Q: The target is a heavy metal transport/detoxification protein: MSTTHTYRVTGMTCGHCVGAVTREVSALEPVTDVQVELETGDVTVRSTRELTHDEIAAAIDEAGYELVS

The starting design is an antibody Fv: VH: EVQLVQSGAEVKKPGSSVKVSCKASGYTLSDYGISWVRQAPGQGLEWMGEIMLIGDAIYYAQKFQGRVTITADESTSTAYMELSSLRSEDTAVYYCARLDYTDQAFDYWGQGTLVTVSS VL: NFMLTQPHSVSESPGKTVTISCTRSSGSIRDVPVQWYQQRPGSAPTTVIYRGNERPSGVPDRFSGSIDSSSNSASLTISGLKTEDEADYYCQSDGAESVYIVFGGGTKLTVL

A model of the two together, with the target as the first chain:
């Protein structure tokens, strides 16, 4: 079973944001795929279960960016 | 205890290729980026490209596009940079450097590999 | 693409303070973090400042970094200069929206 959700993230103004966000979001146990679109700030996450807001927000914050609620 | 250990110096003829290795230890290779940066004698630092294993992405400076190939082998924790069609102006010290994605800084550098291109 | 421009050389006496500038040619310098590297002769570079003003562990607090948005520049300031600070210093920044790294041309610091 997998689910896909797209989150909007602010503060991603450089290319290495992809690496930081991908690393922190992929560290969440249910996550199987992460795709980052710098121009829009979209982060698309495939996971084995729906992530809580707190889970994704904490990962984005650890990467150095901010989740749009 | 993070270390980046590069292969030894090379002397090459114009038109040939060189492949420099960078063995990483003390961390998980896929958690960081690896860039290649060169420095010609008496000159400044020049970025060549970067491999980001976590995102399956490789980036090249436009100047080197088509001549440089960056790869990595996670099983041996080793990154590679191959530069083809060598010219005398490619004589330089070639560094690998670890990029921390969050700090966006090169926090560890290899010792450098001198590549001399002469006929 | 963009350039980072540094003075070619600076010099100052031991115990004094020096500031090395790094001016970005296009795009806002505040939008992408700026790093500073020290390179002693015959050695690989080492990081002395990252993200504009942060110091790695082991770097003395006499090294500091700052950003001036009005001049679109970053600065490395070294106070209490020591003879071991004599080195080349490079600023570095990234391009927006893709991985593209640029180093400044380098500044030779002489401690007289």
């Amino acid at each position: 079973m997998s689910t896909t959700h797209t989150y909007r993230v602010t503060g991603m103004t450089c290319g290495h944001c992809v690496g930081a966000v991908t690393r922190e979001v992929s560290a969440l146990e249910p996550v199987t795929d992460v795709q980052v679109e710098l121009e829009t700030g979209d982060v698309t996450v495939r996971s084995t279960r729906e992530l809580t807001h707190d889970e994704i927000a904490a990962a984005i914050d650890e990467a150095g960016y901010e989740l749009v609620s | 205890e993070v270390q980046l250990v590069q292969s030894g110096a090379e002397v090459k003829k114009p038109g040939s290729s060189v492949k420099v290795s960078c063995k990483a230890s003390g961390y998980t290779l896929s958690d960081y980026g690896i860039s290649w940066v060169r420095q010609a004698p008496g000159q400044g630092l020049e970025w060549m490209g970067e491999i980001m294993l976590i995102g399956d992405a490789i980036y090249y400076a436009q100047k080197f596009q088509g001549r440089v190939t960056i790869t990595a082998d996670e099983s041996t924790s080793t990154a590679y940079m191959e530069l083809s069609s060598l010219r005398s102006e490619d004589t330089a010290v070639y560094y690998c450097a670890r990029l921390d994605y969050t700090d966006q800084a090169f926090d560890y550098w290899g010792q450098g590999t001198l590549v001399t291109v002469s006929s | 693409n963009f350039m980072l421009t540094q003075p070619h050389s600076v010099s100052e006496s031991p115990g004094k303070t020096v500031t090395i500038s790094c001016t970005r040619s296009s795009g806002s310098i505040r939008d992408v973090p700026v790093q500073w590297y020290q390179q002693r002769p015959g050695s690989a570079p080492t990081t002395v400042i990252y993200r504009g003003n942060e110091r790695p562990s082991g770097v003395p607090d006499r090294f500091s970094g700052s950003i001036d948005s009005s001049s679109n520049s970053a600065s490395l300031t070294i106070s209490g200069l020591k003879t071991e600070d004599e080195a080349d210093y490079y600023c570095q920044s990234d391009g927006a929206e893709s991985v593209y790294i640029v180093f400044g041309g380098g500044t030779k610091l002489t401690v007289l």

How does it sit on the target?

A: All structures and outcomes here are computed predictions, with no measurements behind them. Numbering runs sequentially along each chain; binder residues carry VH or VL, and unprefixed residues are the target's.

The Fv sits against a target helix, surrounding H16 with VH E50, L99, Y101 and Q104 and VL D94, V99 and I101. Further along, VH I54 rests against T22 and R23, while VL D31 reaches T13 in the preceding loop. This is the initial template, the best design so far, against which each replacement is judged.

Q: VH L99 in CDR-H3 touches H16. What does VH L99I do?

A: It is predicted to be tolerated, with no real change, so the template stays. Isoleucine still meets H16, probably supplying a similar nonpolar surface.

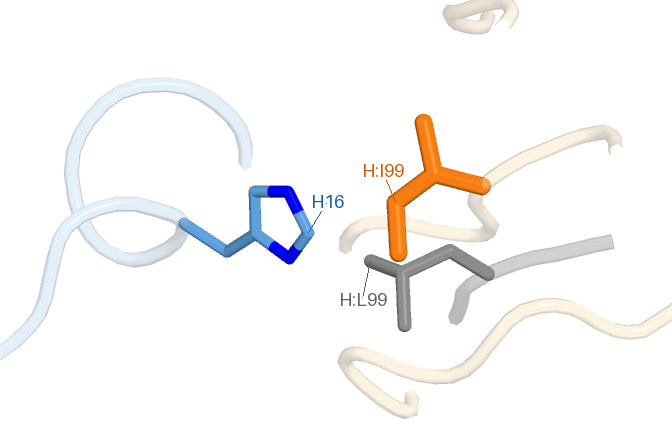
VH L99I beside H16, with the old side chain gray, the new one orange and target residues blue. Dashes in these pictures mark polar contacts in a single prediction; the text goes by what most predictions agree on, which may be fewer bonds.

Q: VH E50 in CDR-H2 lies against H16 and hydrogen-bonds to it. What about VH E50L?

A: This design is predicted to be damaging. Its placement is too uncertain to read contacts from, but leucine's side chain cannot make that hydrogen bond, a plausible cause.

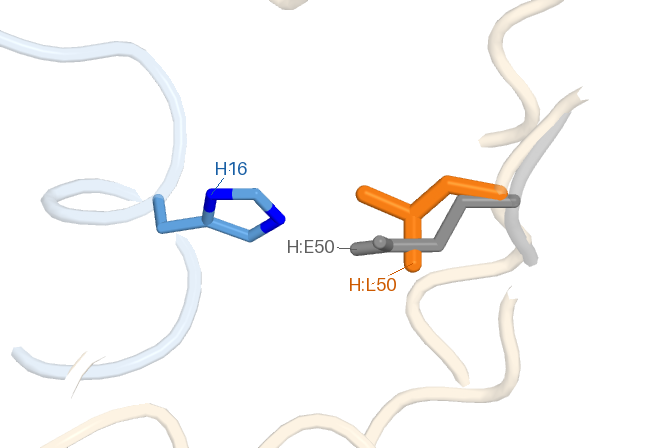
VH E50L near H16, with the variant overlaid on the template's pose.

Q: And VH Q104F, where the CDR-H3 glutamine touches H16 and hydrogen-bonds to Y65?

A: The replacement is predicted to be tolerated, without gain, and is not kept. The ring meets C14, H16 and A20, perhaps offsetting the lost bond.

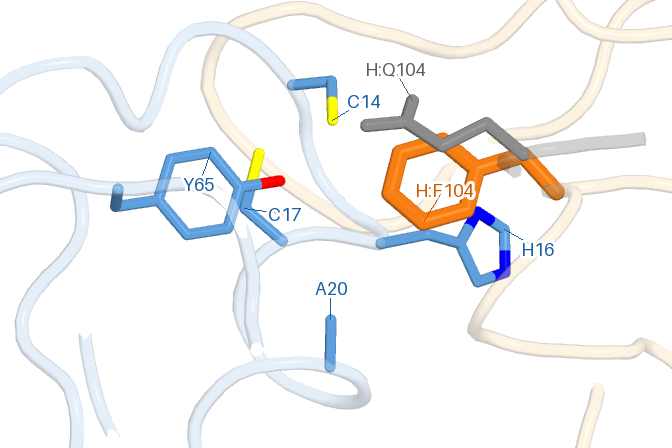
VH Q104F with target C14, H16, C17, A20 and Y65.

Q: VL E97 in CDR-L3 sits near E39, another negative charge. How does VL E97G fare?

A: It is predicted to be tolerated, leaving the template as it is. The like-charge pairing goes and glycine forms a backbone hydrogen bond with T13. Losses elsewhere, including the bond from VL D94 to H16, may cancel any benefit.

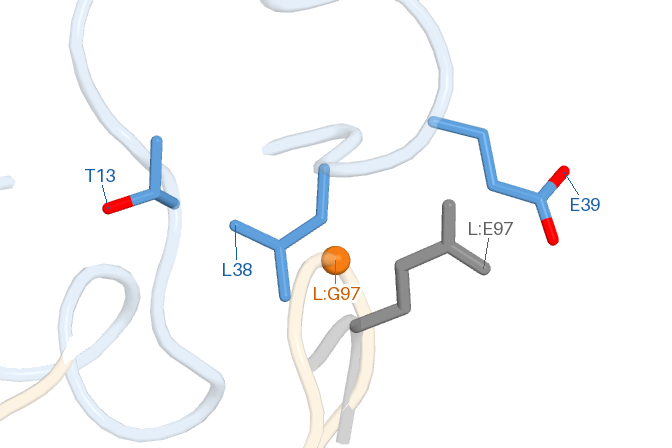
VL E97G with target T13, L38 and E39.

Q: What of VH I54W, at the CDR-H2 contact with T22 and R23?

A: Tryptophan is predicted to be damaging. No reliable arrangement of the complex emerges, so crowding by the large ring is only a guess.

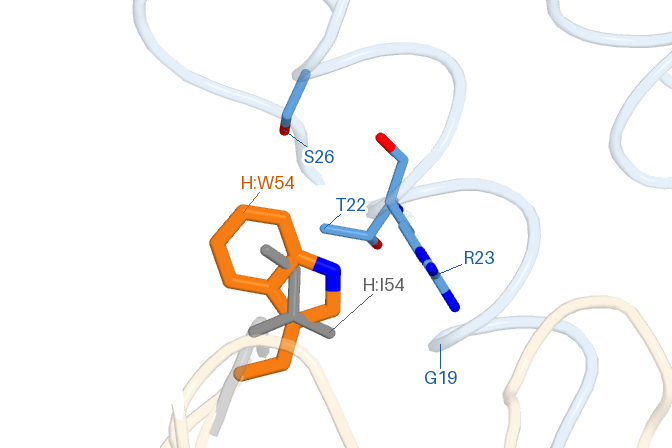
VH I54W with target G19, T22, R23 and S26.

Q: What if the glutamate near E39 becomes tyrosine, VL E97Y?

A: That is predicted to be advantageous, and the design becomes the template. Tyrosine bonds backbone to backbone with T13 and lies against T13, L38 and E39, while VH Q104 gains contact with C14. A better fit to these loops may help, since removing the charge with glycine is not enough in the starting design.

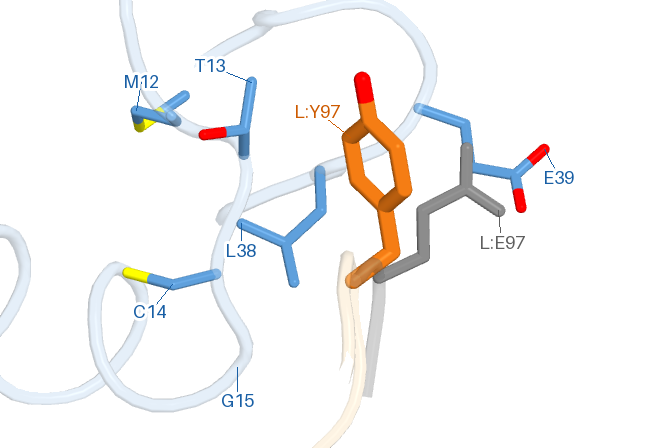
VL E97Y with target M12 to G15, L38 and E39.

Q: VH G55 in CDR-H2 has no consistent target contact. What follows from VH G55L?

A: Leucine is predicted to be advantageous and joins VL Y97 in the template. It reaches V18 and T22, probably covering nonpolar helix surface that glycine leaves open.

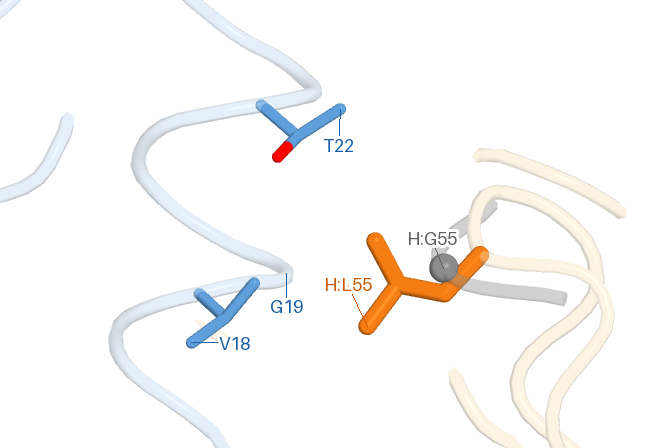
VH G55L with target V18, G19 and T22.

Q: VL V99 in CDR-L3 rests against G15 and H16. Does VL V99N matter?

A: Little: it is predicted to be tolerated and is not carried forward. Asparagine only grazes G15, but a new hydrogen bond from VH T102 to E24 may compensate.

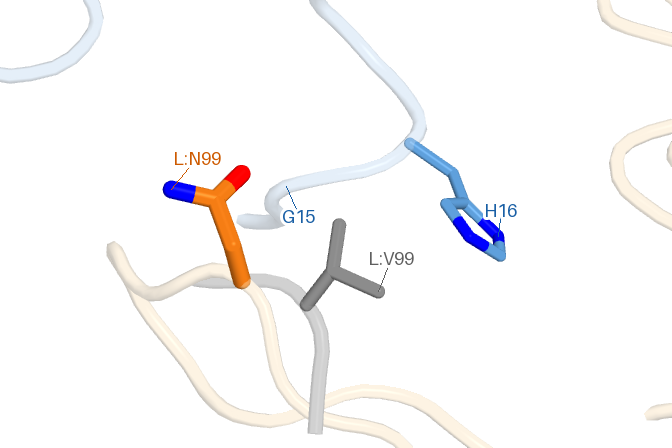
VL V99N with target G15 and H16.

Q: VH E50 still hydrogen-bonds to H16. How does VH E50L fare on this template?

A: It is predicted to be strongly damaging. Leucine makes no lasting target contact, and VH Y101 and VL V99 also lose touch with H16. The glutamate seems to hold the histidine where its neighbours can enclose it.

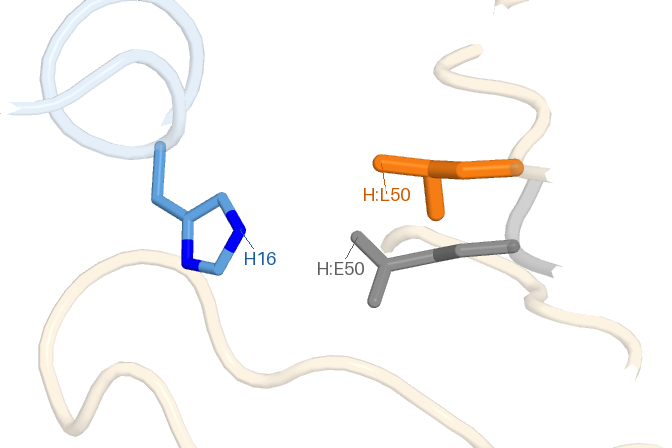
VH E50L beside target H16.

Q: VH Y32 in CDR-H1 just brushes R23. What about VH Y32E?

A: The design is predicted to be tolerated, level with the template, which stays. Glutamate forms a salt bridge with R23 while VH D100 loses its own, apparently trading one partner for another.

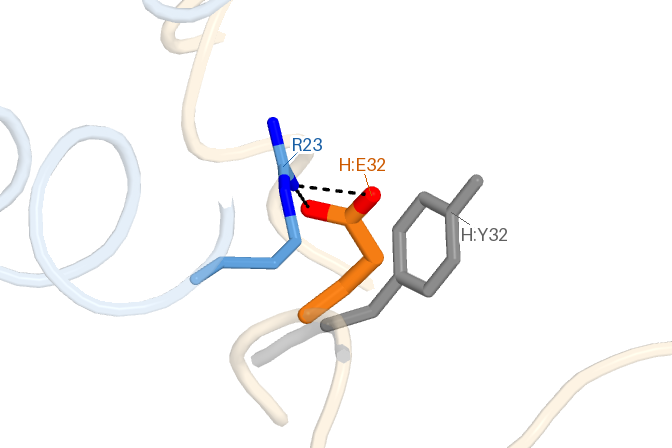
VH Y32E beside target R23.

Q: And VH L99E, replacing the leucine against H16?

A: A charge here is predicted to be damaging. Glutamate touches and hydrogen-bonds to H16, but VH E50 and Y101 lose their packing against it. Burying a second acid near VH E50 may cost more than the bond returns.

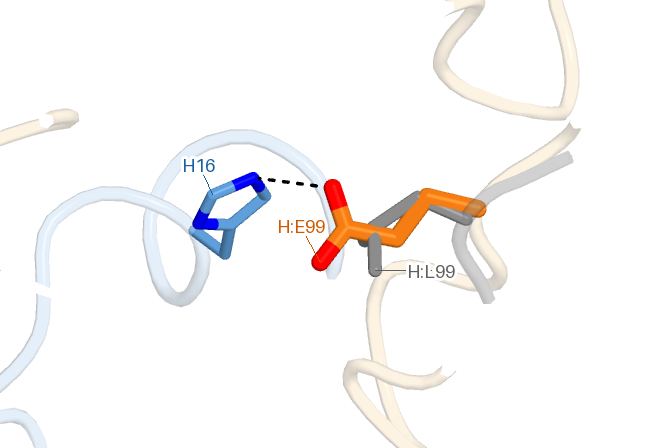
VH L99E beside target H16.

Q: VH L55 covers V18 and T22. What does VH L55F do?

A: It is predicted to be strongly damaging. Phenylalanine keeps both contacts and adds G19, so the contacts do not explain the drop. The rigid ring may fit less comfortably.

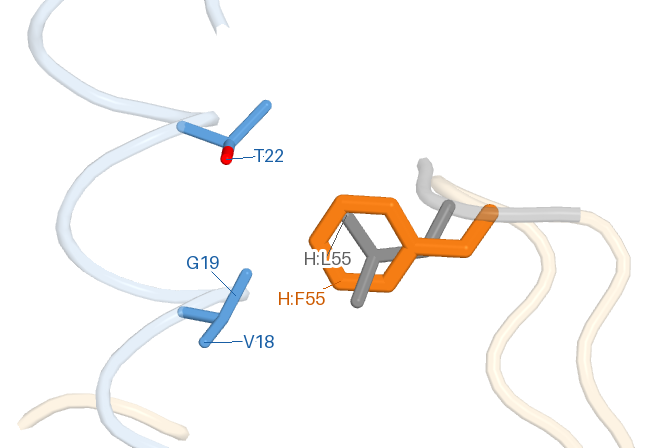
VH L55F with target V18, G19 and T22.

Q: VH Y101 in CDR-H3 spans H16, G19 and A20. How about VH Y101T?

A: Threonine is predicted to be severely damaging. Of those three it reaches only A20. Glycine and alanine leave a shallow patch on the helix, which a broad ring probably covers better.

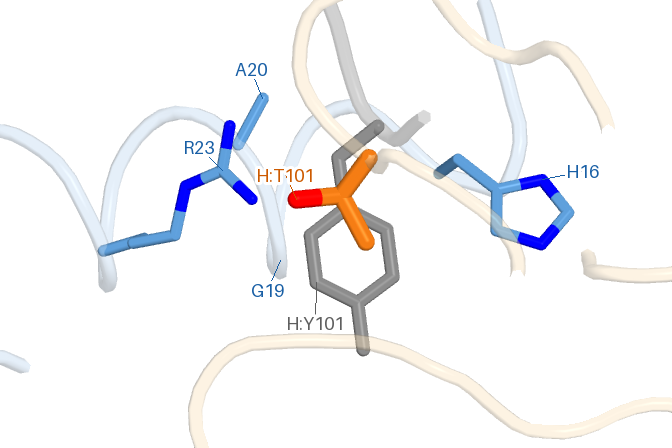
VH Y101T with target H16, G19, A20 and R23.

Q: What happens with VH L99F, where leucine meets H16?

A: Phenylalanine is predicted to be tolerated, with no advantage, so leucine stays. The ring keeps the H16 contact, suggesting that several nonpolar shapes fit.

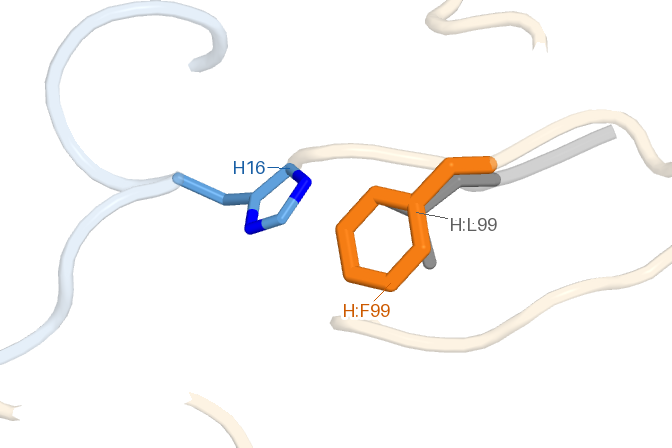
VH L99F beside target H16.

Q: And VH L99S, at that same H16 contact?

A: This replacement is predicted to be strongly damaging. Serine hydrogen-bonds to H16 but loses the packing, and the salt bridge from VH D100 to R23 disappears. Taken with the other designs at this position, it suggests that nonpolar bulk matters more than an added bond.

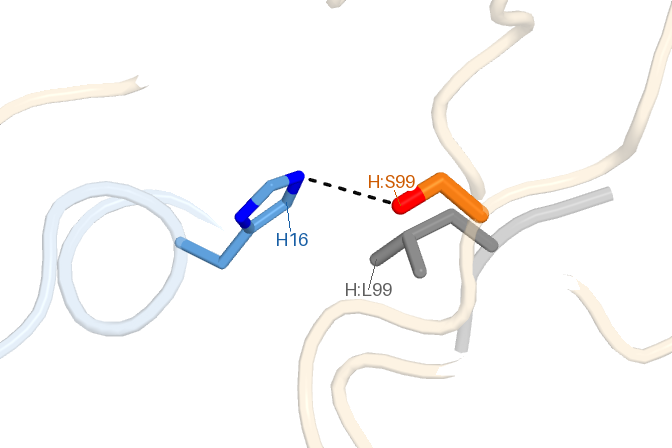
VH L99S beside target H16.

Q: In the template, VL Y97 touches T13 and L38 and shares a backbone hydrogen bond with T13. What does VL Y97G do?

A: It is predicted to be advantageous and enters the template. Glycine keeps the backbone bond. Elsewhere, VH T102 bonds to E24 and VH Y101 reaches R23, while VH D31 lets go of R23. The tyrosine ring thus looks dispensable. Glycine brings no gain in the starting design, which lacks VH L55, so its effect seems to depend on context, though the contacts do not settle why.

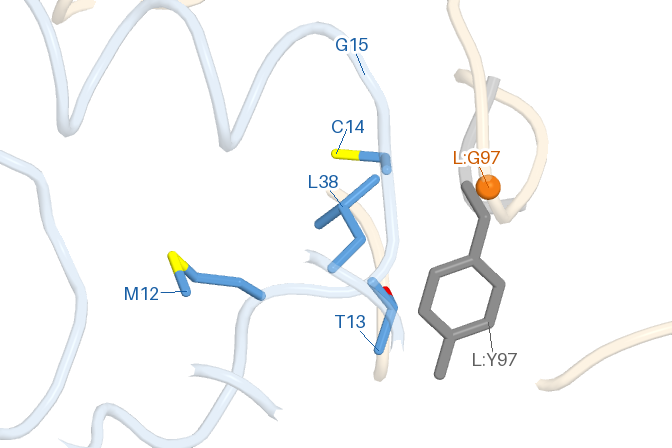
VL Y97G with target M12 to G15 and L38.

Q: Which design is best overall?

A: The one carrying VH G55L and VL E97G relative to the start: VH: EVQLVQSGAEVKKPGSSVKVSCKASGYTLSDYGISWVRQAPGQGLEWMGEIMLILDAIYYAQKFQGRVTITADESTSTAYMELSSLRSEDTAVYYCARLDYTDQAFDYWGQGTLVTVSS VL: NFMLTQPHSVSESPGKTVTISCTRSSGSIRDVPVQWYQQRPGSAPTTVIYRGNERPSGVPDRFSGSIDSSSNSASLTISGLKTEDEADYYCQSDGAGSVYIVFGGGTKLTVL

It is predicted to be far better than the starting design, with moderate confidence in the modelled interface.

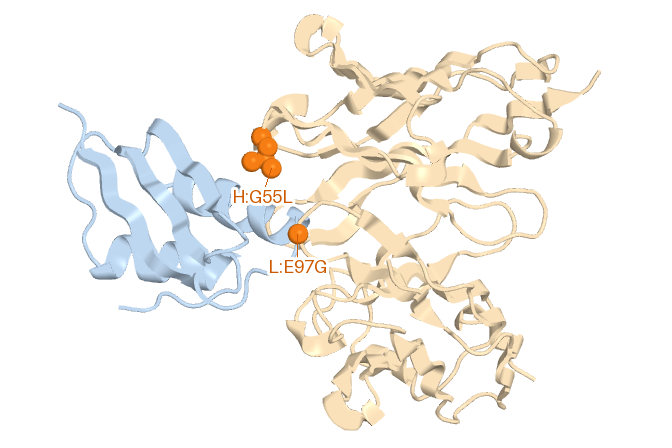
The whole final complex, target pale blue and binder pale orange, with the replacements VH G55L and VL E97G as orange spheres.

Q: What does this target want from a binder?

A: The predictions favor enclosing H16, with a hydrogen-bonding glutamate at VH 50 and a sizeable nonpolar residue at VH 99, whether leucine, isoleucine or phenylalanine. Along the helix from V18 to R23, they favor the broad ring of VH Y101 and the aliphatic VH I54 and L55. At VL 97, they favor an uncharged residue whose backbone bonds to T13, with glycine ahead of tyrosine once VH L55 is present. VH 32, VH 104 and VL 99 each accept the one alternative tried.

The replacements to avoid, by these predictions, are leucine at VH 50, polar or acidic residues at VH 99, a small side chain at VH 101, and bulky aromatics at VH 54 or 55.